A lone tryptophan, set in a helix of the general stress protein CsbD from Flavobacteriaceae, marked the site addressed by a 118-residue nanobody. The structures and binding outcomes described here were all computed, with no measurements behind them.

Target sequence: MENRNKQASELFKVQGDWGKQSKALQEKYPSLTSEDVKFEAGKEADLFKRLETRLEKNRNEVIGILKTTHQACS

Starting nanobody: QVQLVESGGGMVQPGGSLRLSCAASGFEFLFATMSWVRRAPGKGPEWVSTISSLGGAENYADSVKGRFTISRDNAKNTLYLQMNSLKPEDTALYYCAAFDGVEEELHWGQGTQVTVSS

Predicted structure:
Amino acid sequence: MENRNKQASELFKVQGDWGKQSKALQEKYPSLTSEDVKFEAGKEADLFKRLETRLEKNRNEVIGILKTTHQACS
Amino acid sequence: QVQLVESGGGMVQPGGSLRLSCAASGFEFLFATMSWVRRAPGKGPEWVSTISSLGGAENYADSVKGRFTISRDNAKNTLYLQMNSLKPEDTALYYCAAFDGVEEELHWGQGTQVTVSS
């Protein structure tokens, strides 16, 4: 039933929390590029896949890394 | 088992305020894009507001900008909608919706009624 606003593309912009999180990810994992940490609301699976590929980790490991990063930046 | 349970609705006079809550369980709330959608009597669904996963970016329908504020508490797995300066046209059943970014599935709550009348 949910219809996302057409201006949802404005959600592509990293907000303060994700800016800090993506920086922390790149500091801990220097192989991650800016493109690897790009994030769009509703496109979380694309982010997971990029991290899986670059870090050579499975989905659960990437989810755990992201949870840990989020908590540390809170 | 996914659950979204809305609460905080009620009857309020024009100009009043209400705060809606949506308690979530059964999915990774942190990775869900969360929305409020409302359905006025006899009308189709109307999108109200969305808050992104992870980064917390927010967007609002023009009809509620400046009056409503969406927020989320990821530690409590809870979504909120602060509704101020309420108008009779805000009367509707308000649904919590979650797009689960891990499973790529859309989940809905049962809704909480908001009635704005003199």

Numbering ran sequentially along each chain, following no antibody scheme. In the starting model, the binder's CDR2 loop lay against that tryptophan, Trp18, while CDR1 and CDR3 shared a hydrophobic patch around target Phe48 and Ile63. Each step made substitutions in the best design so far, called the parent.

The first step, S53N, replaced a CDR2 serine that rested against target Glu44 and hydrogen-bonded to it. Introducing it gave looser predicted binding. The variant could not be placed reliably on the target; asparagine can also donate a hydrogen bond, but its longer reach may have spoiled the fit.

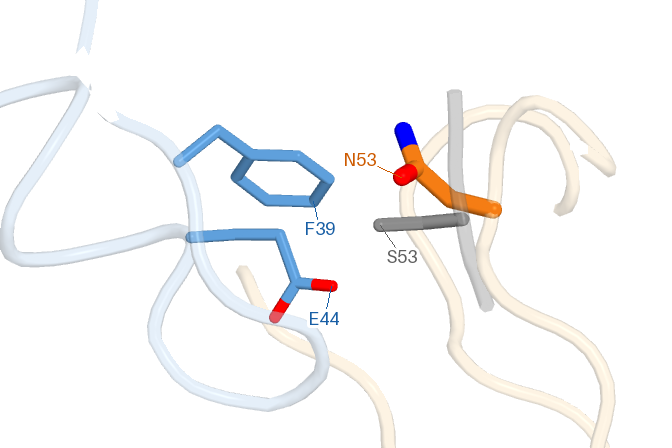
S53N overlaid on the parent's pose, with the old side chain gray, the new one orange, and target Phe39 and Glu44 blue. The close-ups each come from a single predicted structure, whose polar contacts are dashed; a bond that most other predictions lack is treated as absent in the text.

L30Q changed a CDR1 leucine lying against target Lys67 and His70. The variant was predicted to perform worse than the parent. Its pose was uncertain, but a polar amide would plausibly cover the lysine's hydrocarbon stem and the histidine ring less well.

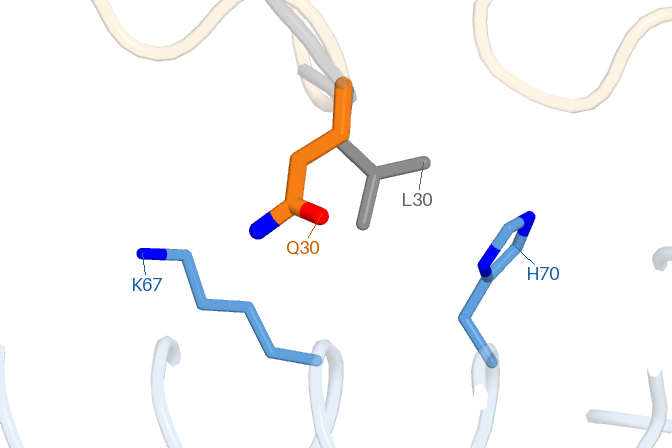
L30Q overlaid on the parent's pose, beside target Lys67 and His70.

G55K put lysine in place of a CDR2 glycine that grazed target Asp17 and Trp18. In sum, the prediction was a setback. No dependable pose emerged, and the long side chain may have been hard to accommodate despite the nearby negative charge.

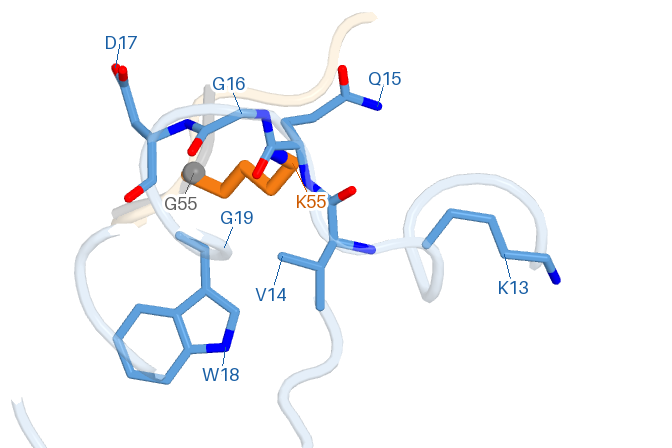
G55K overlaid on the parent's pose, along target Lys13 through Gly19.

L54Y altered the CDR2 leucine that nestled against target Trp18 and Phe39 and made a backbone hydrogen bond to Gln21. The substitution compromised predicted affinity. The new contacts were unresolved, though a rigid phenol probably suited this aromatic niche less well than the smaller leucine.

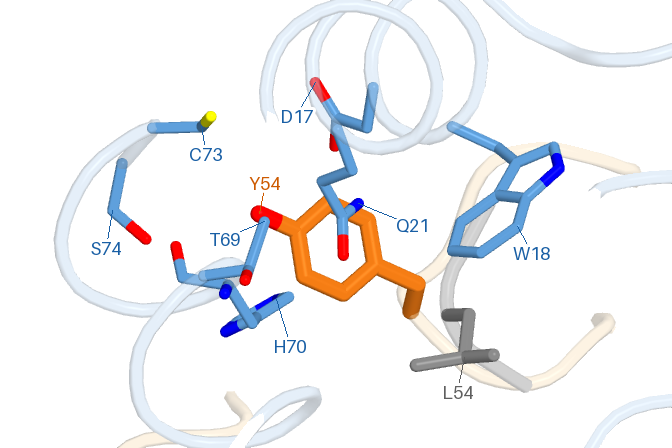
L54Y overlaid on the parent's pose, near target Trp18, Gln21 and His70.

G101Y added a ring where a CDR3 glycine skimmed target Glu44, Ala45 and Phe48. With it in place, modelled binding loosened. The complex was poorly defined; the loop may have needed glycine's compactness or backbone freedom.

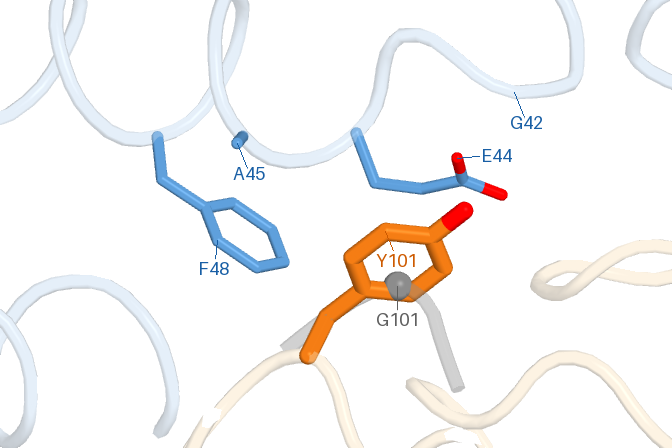
G101Y with target Gly42, Glu44, Ala45 and Phe48.

T33R replaced a CDR1 threonine that touched target Ala41 and hydrogen-bonded to Glu44 and the Gly42 backbone. Against the target, this variant fared worse than the parent in the prediction. It had no trustworthy pose, and arginine was probably too long to reproduce such close contacts.

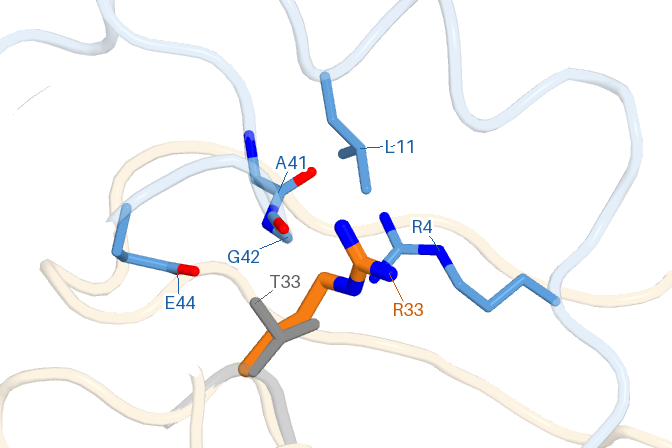
T33R overlaid on the parent's pose, near target Ala41, Gly42 and Glu44.

L106N exchanged a CDR3 leucine that had no persistent contact with the target. The computed result was a setback. The variant's placement was uncertain, and the parent's contacts did not explain the loss.

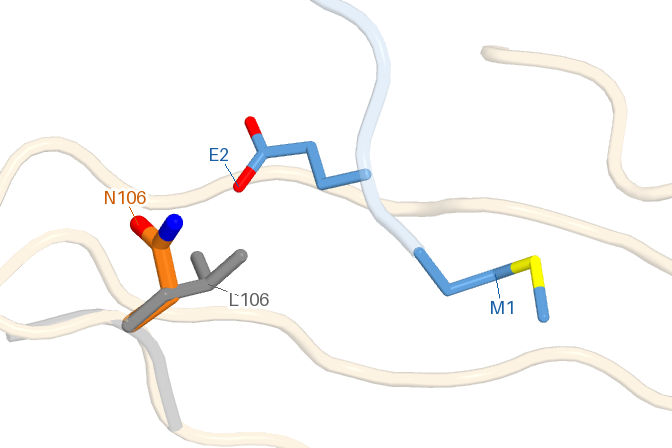
L106N overlaid on the parent's pose, with target Met1 and Glu2.

G56S gave a side chain to a CDR2 glycine that also lacked a regular partner on the target. The substitution lowered expected affinity. No clear pose was available to explain this, although glycine permits loop conformations that serine disfavors.

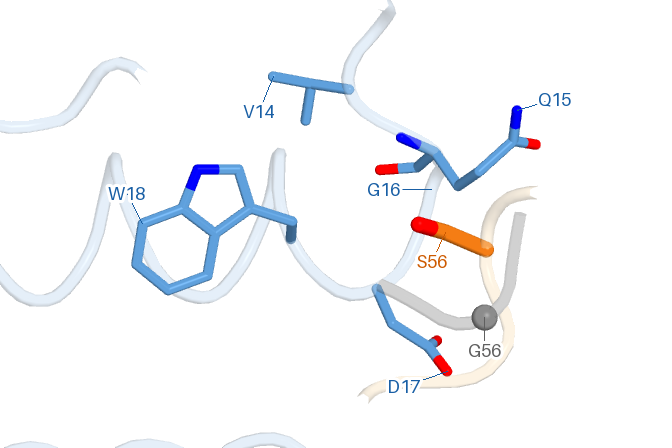
G56S overlaid on the parent's pose, along target Val14 through Trp18.

G55L/V102L/E104D changed three binder residues: Gly55, which brushed target Asp17 and Trp18; Val102, which lay on Phe48 and Ile63; and Glu104, which met Ala45. Introducing all three loosened predicted binding. The pose was unresolved, and the effects of two bulkier side chains and a shortened acid could not be separated.

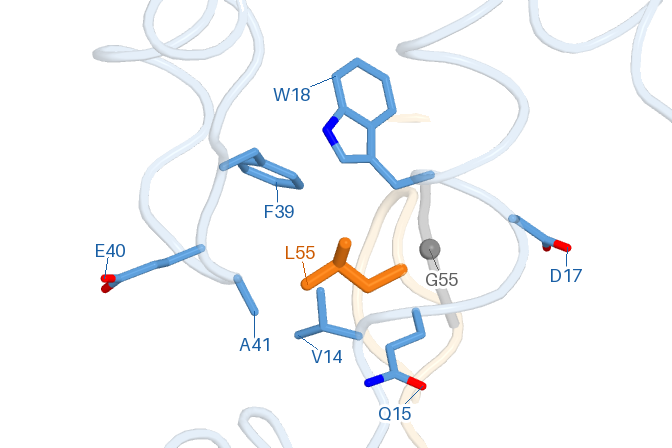
G55L with target Asp17, Trp18 and Phe39 among its neighbors.

F99D replaced the CDR3 phenylalanine resting on target Gly42. The variant was computed to perform below the parent. It could not be positioned with confidence; likely costs were the lost ring and a new negative charge near target Glu44.

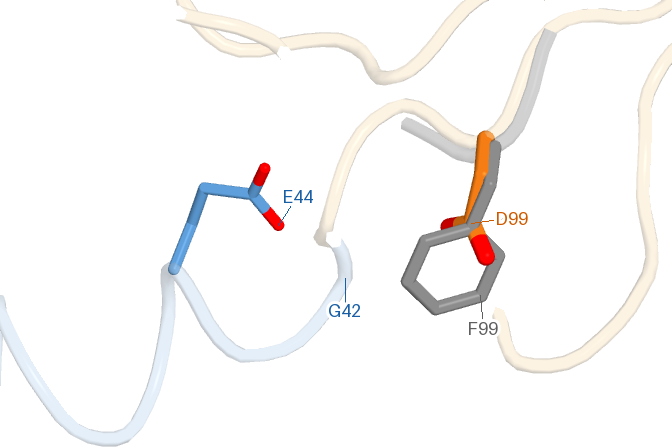
F99D overlaid on the parent's pose, beside target Gly42 and Glu44.

S52A/G55S/E58T altered CDR2 of a parent that was still the starting design. Binder Ser52 had touched target Ala41, Gly55 had grazed Asp17 and Trp18, and Glu58 had made no lasting contact. The prediction amounted to an improvement, and this variant became the parent.

The pose shifted. Binder Ala52 now packed against target Val14, which Thr58 also brushed, while Ser55 lightly met Asp17, Trp18 and Gln21. Binder Thr33 lost its hydrogen bond to the Gly42 backbone but reached target Phe12, and binder Thr50 gained contact with Val14 and a hydrogen bond to the Leu11 backbone. Engaging this hydrophobic target loop probably supplied the gain, though no single substitution could be credited.

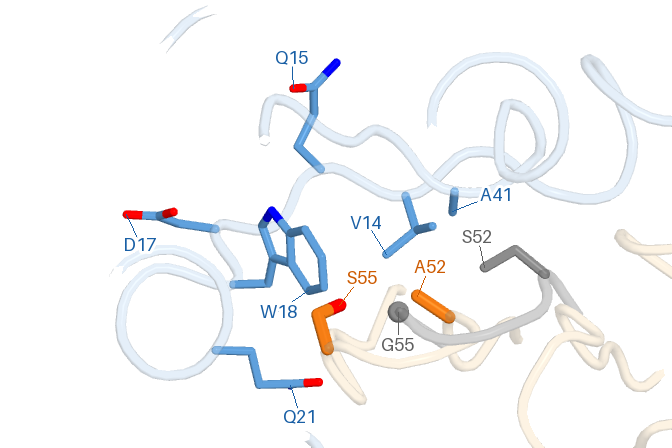
G55S and S52A with target Val14, Asp17, Trp18, Gln21 and Ala41.

S55E replaced the binder's new serine at the fringe of target Asp17, Trp18 and Gln21. The substitution weakened predicted affinity. Glutamate packed against Trp18, but binder Leu54 lost its backbone hydrogen bond to Gln21. The longer side chain may have disturbed its neighbor or been repelled by Asp17.

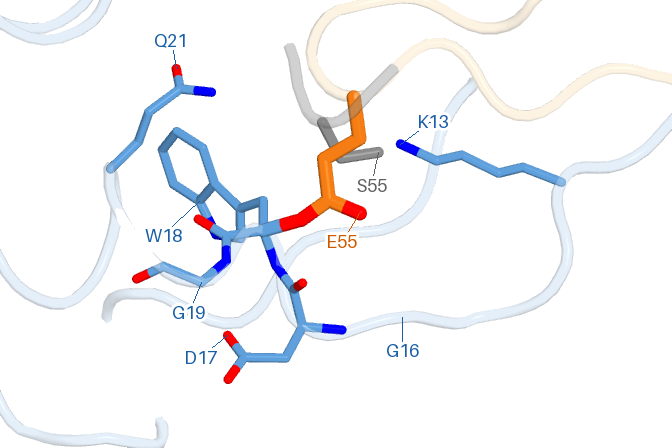
S55E near target Asp17, Trp18 and Gln21.

M34F changed a CDR1 methionine in marginal contact with target Phe12. Once it was introduced, predicted binding became far tighter, and the variant was carried forward as the parent. Binder Phe34 itself still only grazed Phe12, but binder Ala97 now packed against that ring. The effect may therefore have been indirect, with the stiffer side chain shaping the surface that received Phe12.

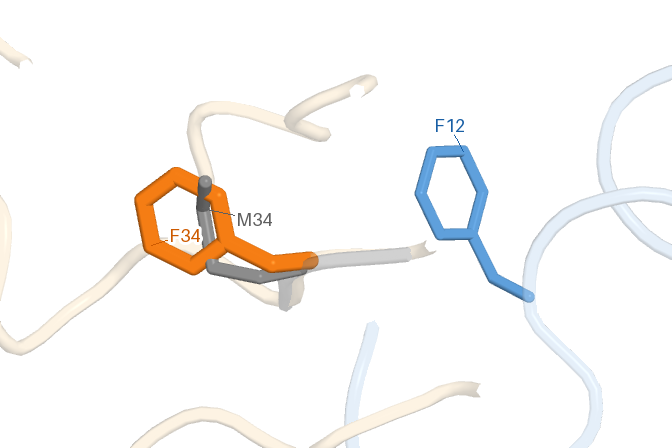
M34F and target Phe12.

F31I replaced the CDR1 ring that spanned target Phe48, Ile63, Leu66 and Lys67. The variant was predicted to perform far worse than the parent. Isoleucine kept Phe48 and touched Glu44 but lost the other three, suggesting that this helical patch called for the reach of a ring as well as hydrophobicity.

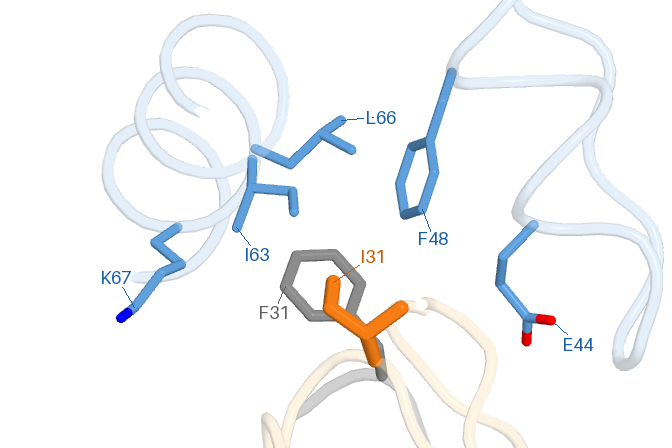
F31I with target Glu44, Phe48, Ile63, Leu66 and Lys67.

T33H/S35Q/A97F enlarged three binder residues that all lay against target Phe12, with Ser35 also hydrogen-bonding to the Leu11 backbone. Taken together, they were a large computed setback. No reliable pose remained. The added bulk may have filled the space occupied by Phe12, but each substitution's share was unclear.

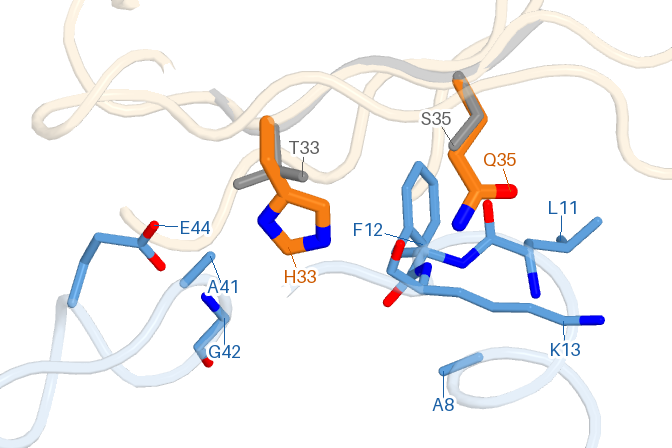
T33H and S35Q overlaid on the parent's pose, near target Leu11, Phe12 and Glu44.

S55R replaced the CDR2 serine, which in this parent sat against target Trp18. The substitution severely compromised predicted affinity. Its contacts could not be established, but the result agreed with the lysine and glutamate variants in suggesting that long side chains fitted poorly here, whatever their charge.

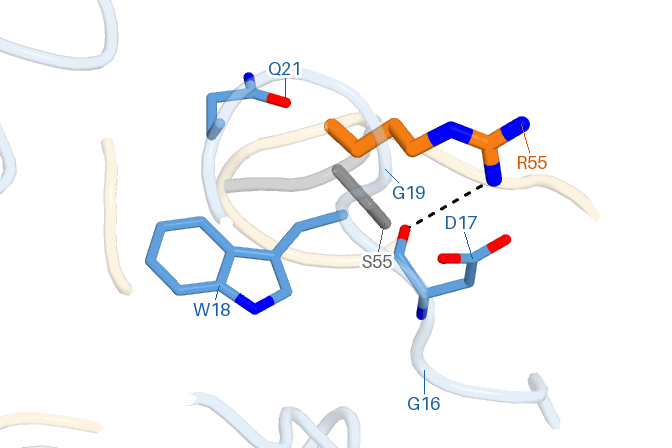
S55R near target Gly16, Asp17, Trp18 and Gln21.

A97F, made alone, enlarged the CDR3 alanine touching target Phe12. Introducing it gave looser modelled binding. The new ring still met Phe12, so aromatic contact was no advantage in itself; a methyl group probably left the target's ring more room to settle.

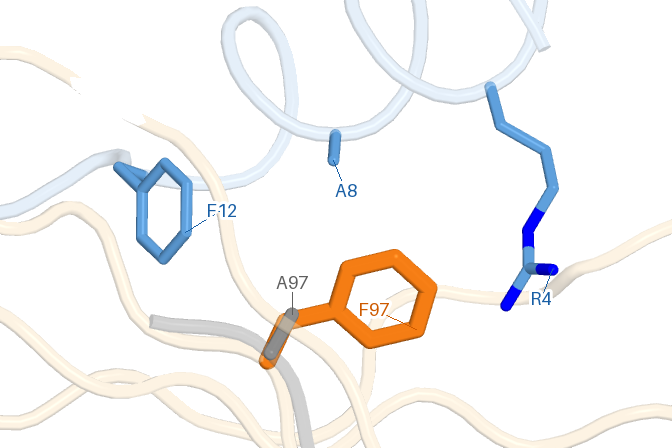
A97F with target Arg4, Ala8 and Phe12.

S55T added a methyl group to the binder serine lying against target Trp18. The variant was predicted to perform better than the parent and was kept. Threonine retained Trp18 and also packed against target Gly16, apparently filling a small gap while remaining short and uncharged.

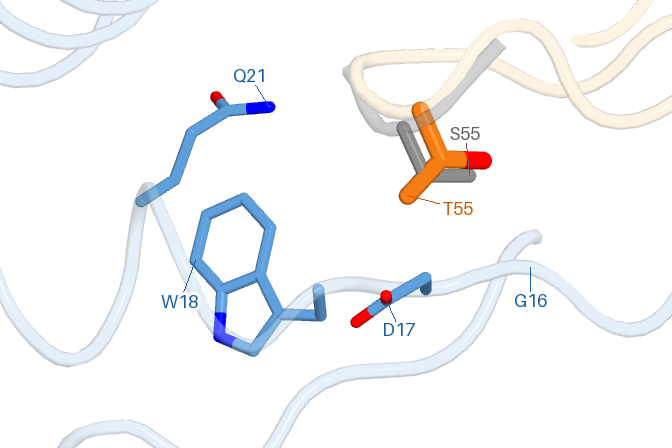
S55T with target Gly16, Asp17, Trp18 and Gln21.

The best design overall thus carried M34F/S52A/G55T/E58T relative to the start. It was predicted to bind far better than the starting nanobody, and its interface was modelled with confidence.

Final nanobody: QVQLVESGGGMVQPGGSLRLSCAASGFEFLFATFSWVRRAPGKGPEWVSTIASLTGATNYADSVKGRFTISRDNAKNTLYLQMNSLKPEDTALYYCAAFDGVEEELHWGQGTQVTVSS

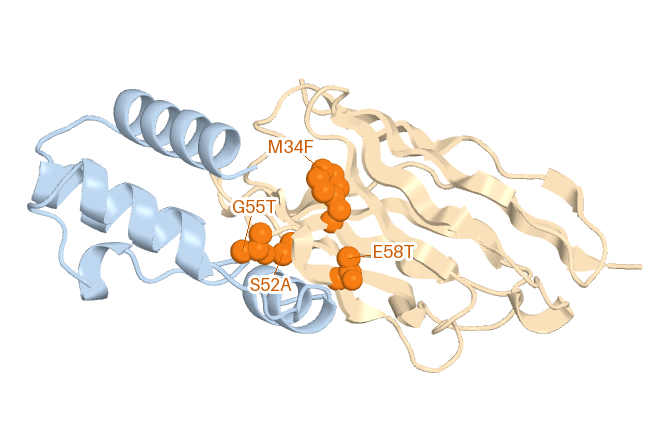
The final complex, with the target pale blue, the binder pale orange, and side chains that differ from the start as orange spheres.

The predictions favored a binder that covered three hydrophobic areas of the target. On the helices, they favored aromatic Phe31 across target Phe48, Ile63, Leu66 and Lys67, flanked by binder Leu30 and Val102, with binder Glu28 forming a salt bridge to Lys67. At target Trp18, they favored leucine at binder position 54, a short neutral residue at 55, preferably threonine, and glycine at 56. Around target Leu11, Phe12 and Val14, the preferred binder surface was lined by small residues (Thr33, Ser35, Thr50 and Ala97), supported by Phe34, and completed by the larger Trp47, Phe99, Leu106 and Trp108.

Between these areas, binder Ser53 supplied a hydrogen bond to target Glu44, and glycine was preferred to tyrosine at binder position 101. The changes to avoid in the binder, according to the predictions, were long or charged side chains at 55, added bulk at 33, 53, 54 or 97, loss of the ring at 31, and polar replacements at 30, 99 or 106.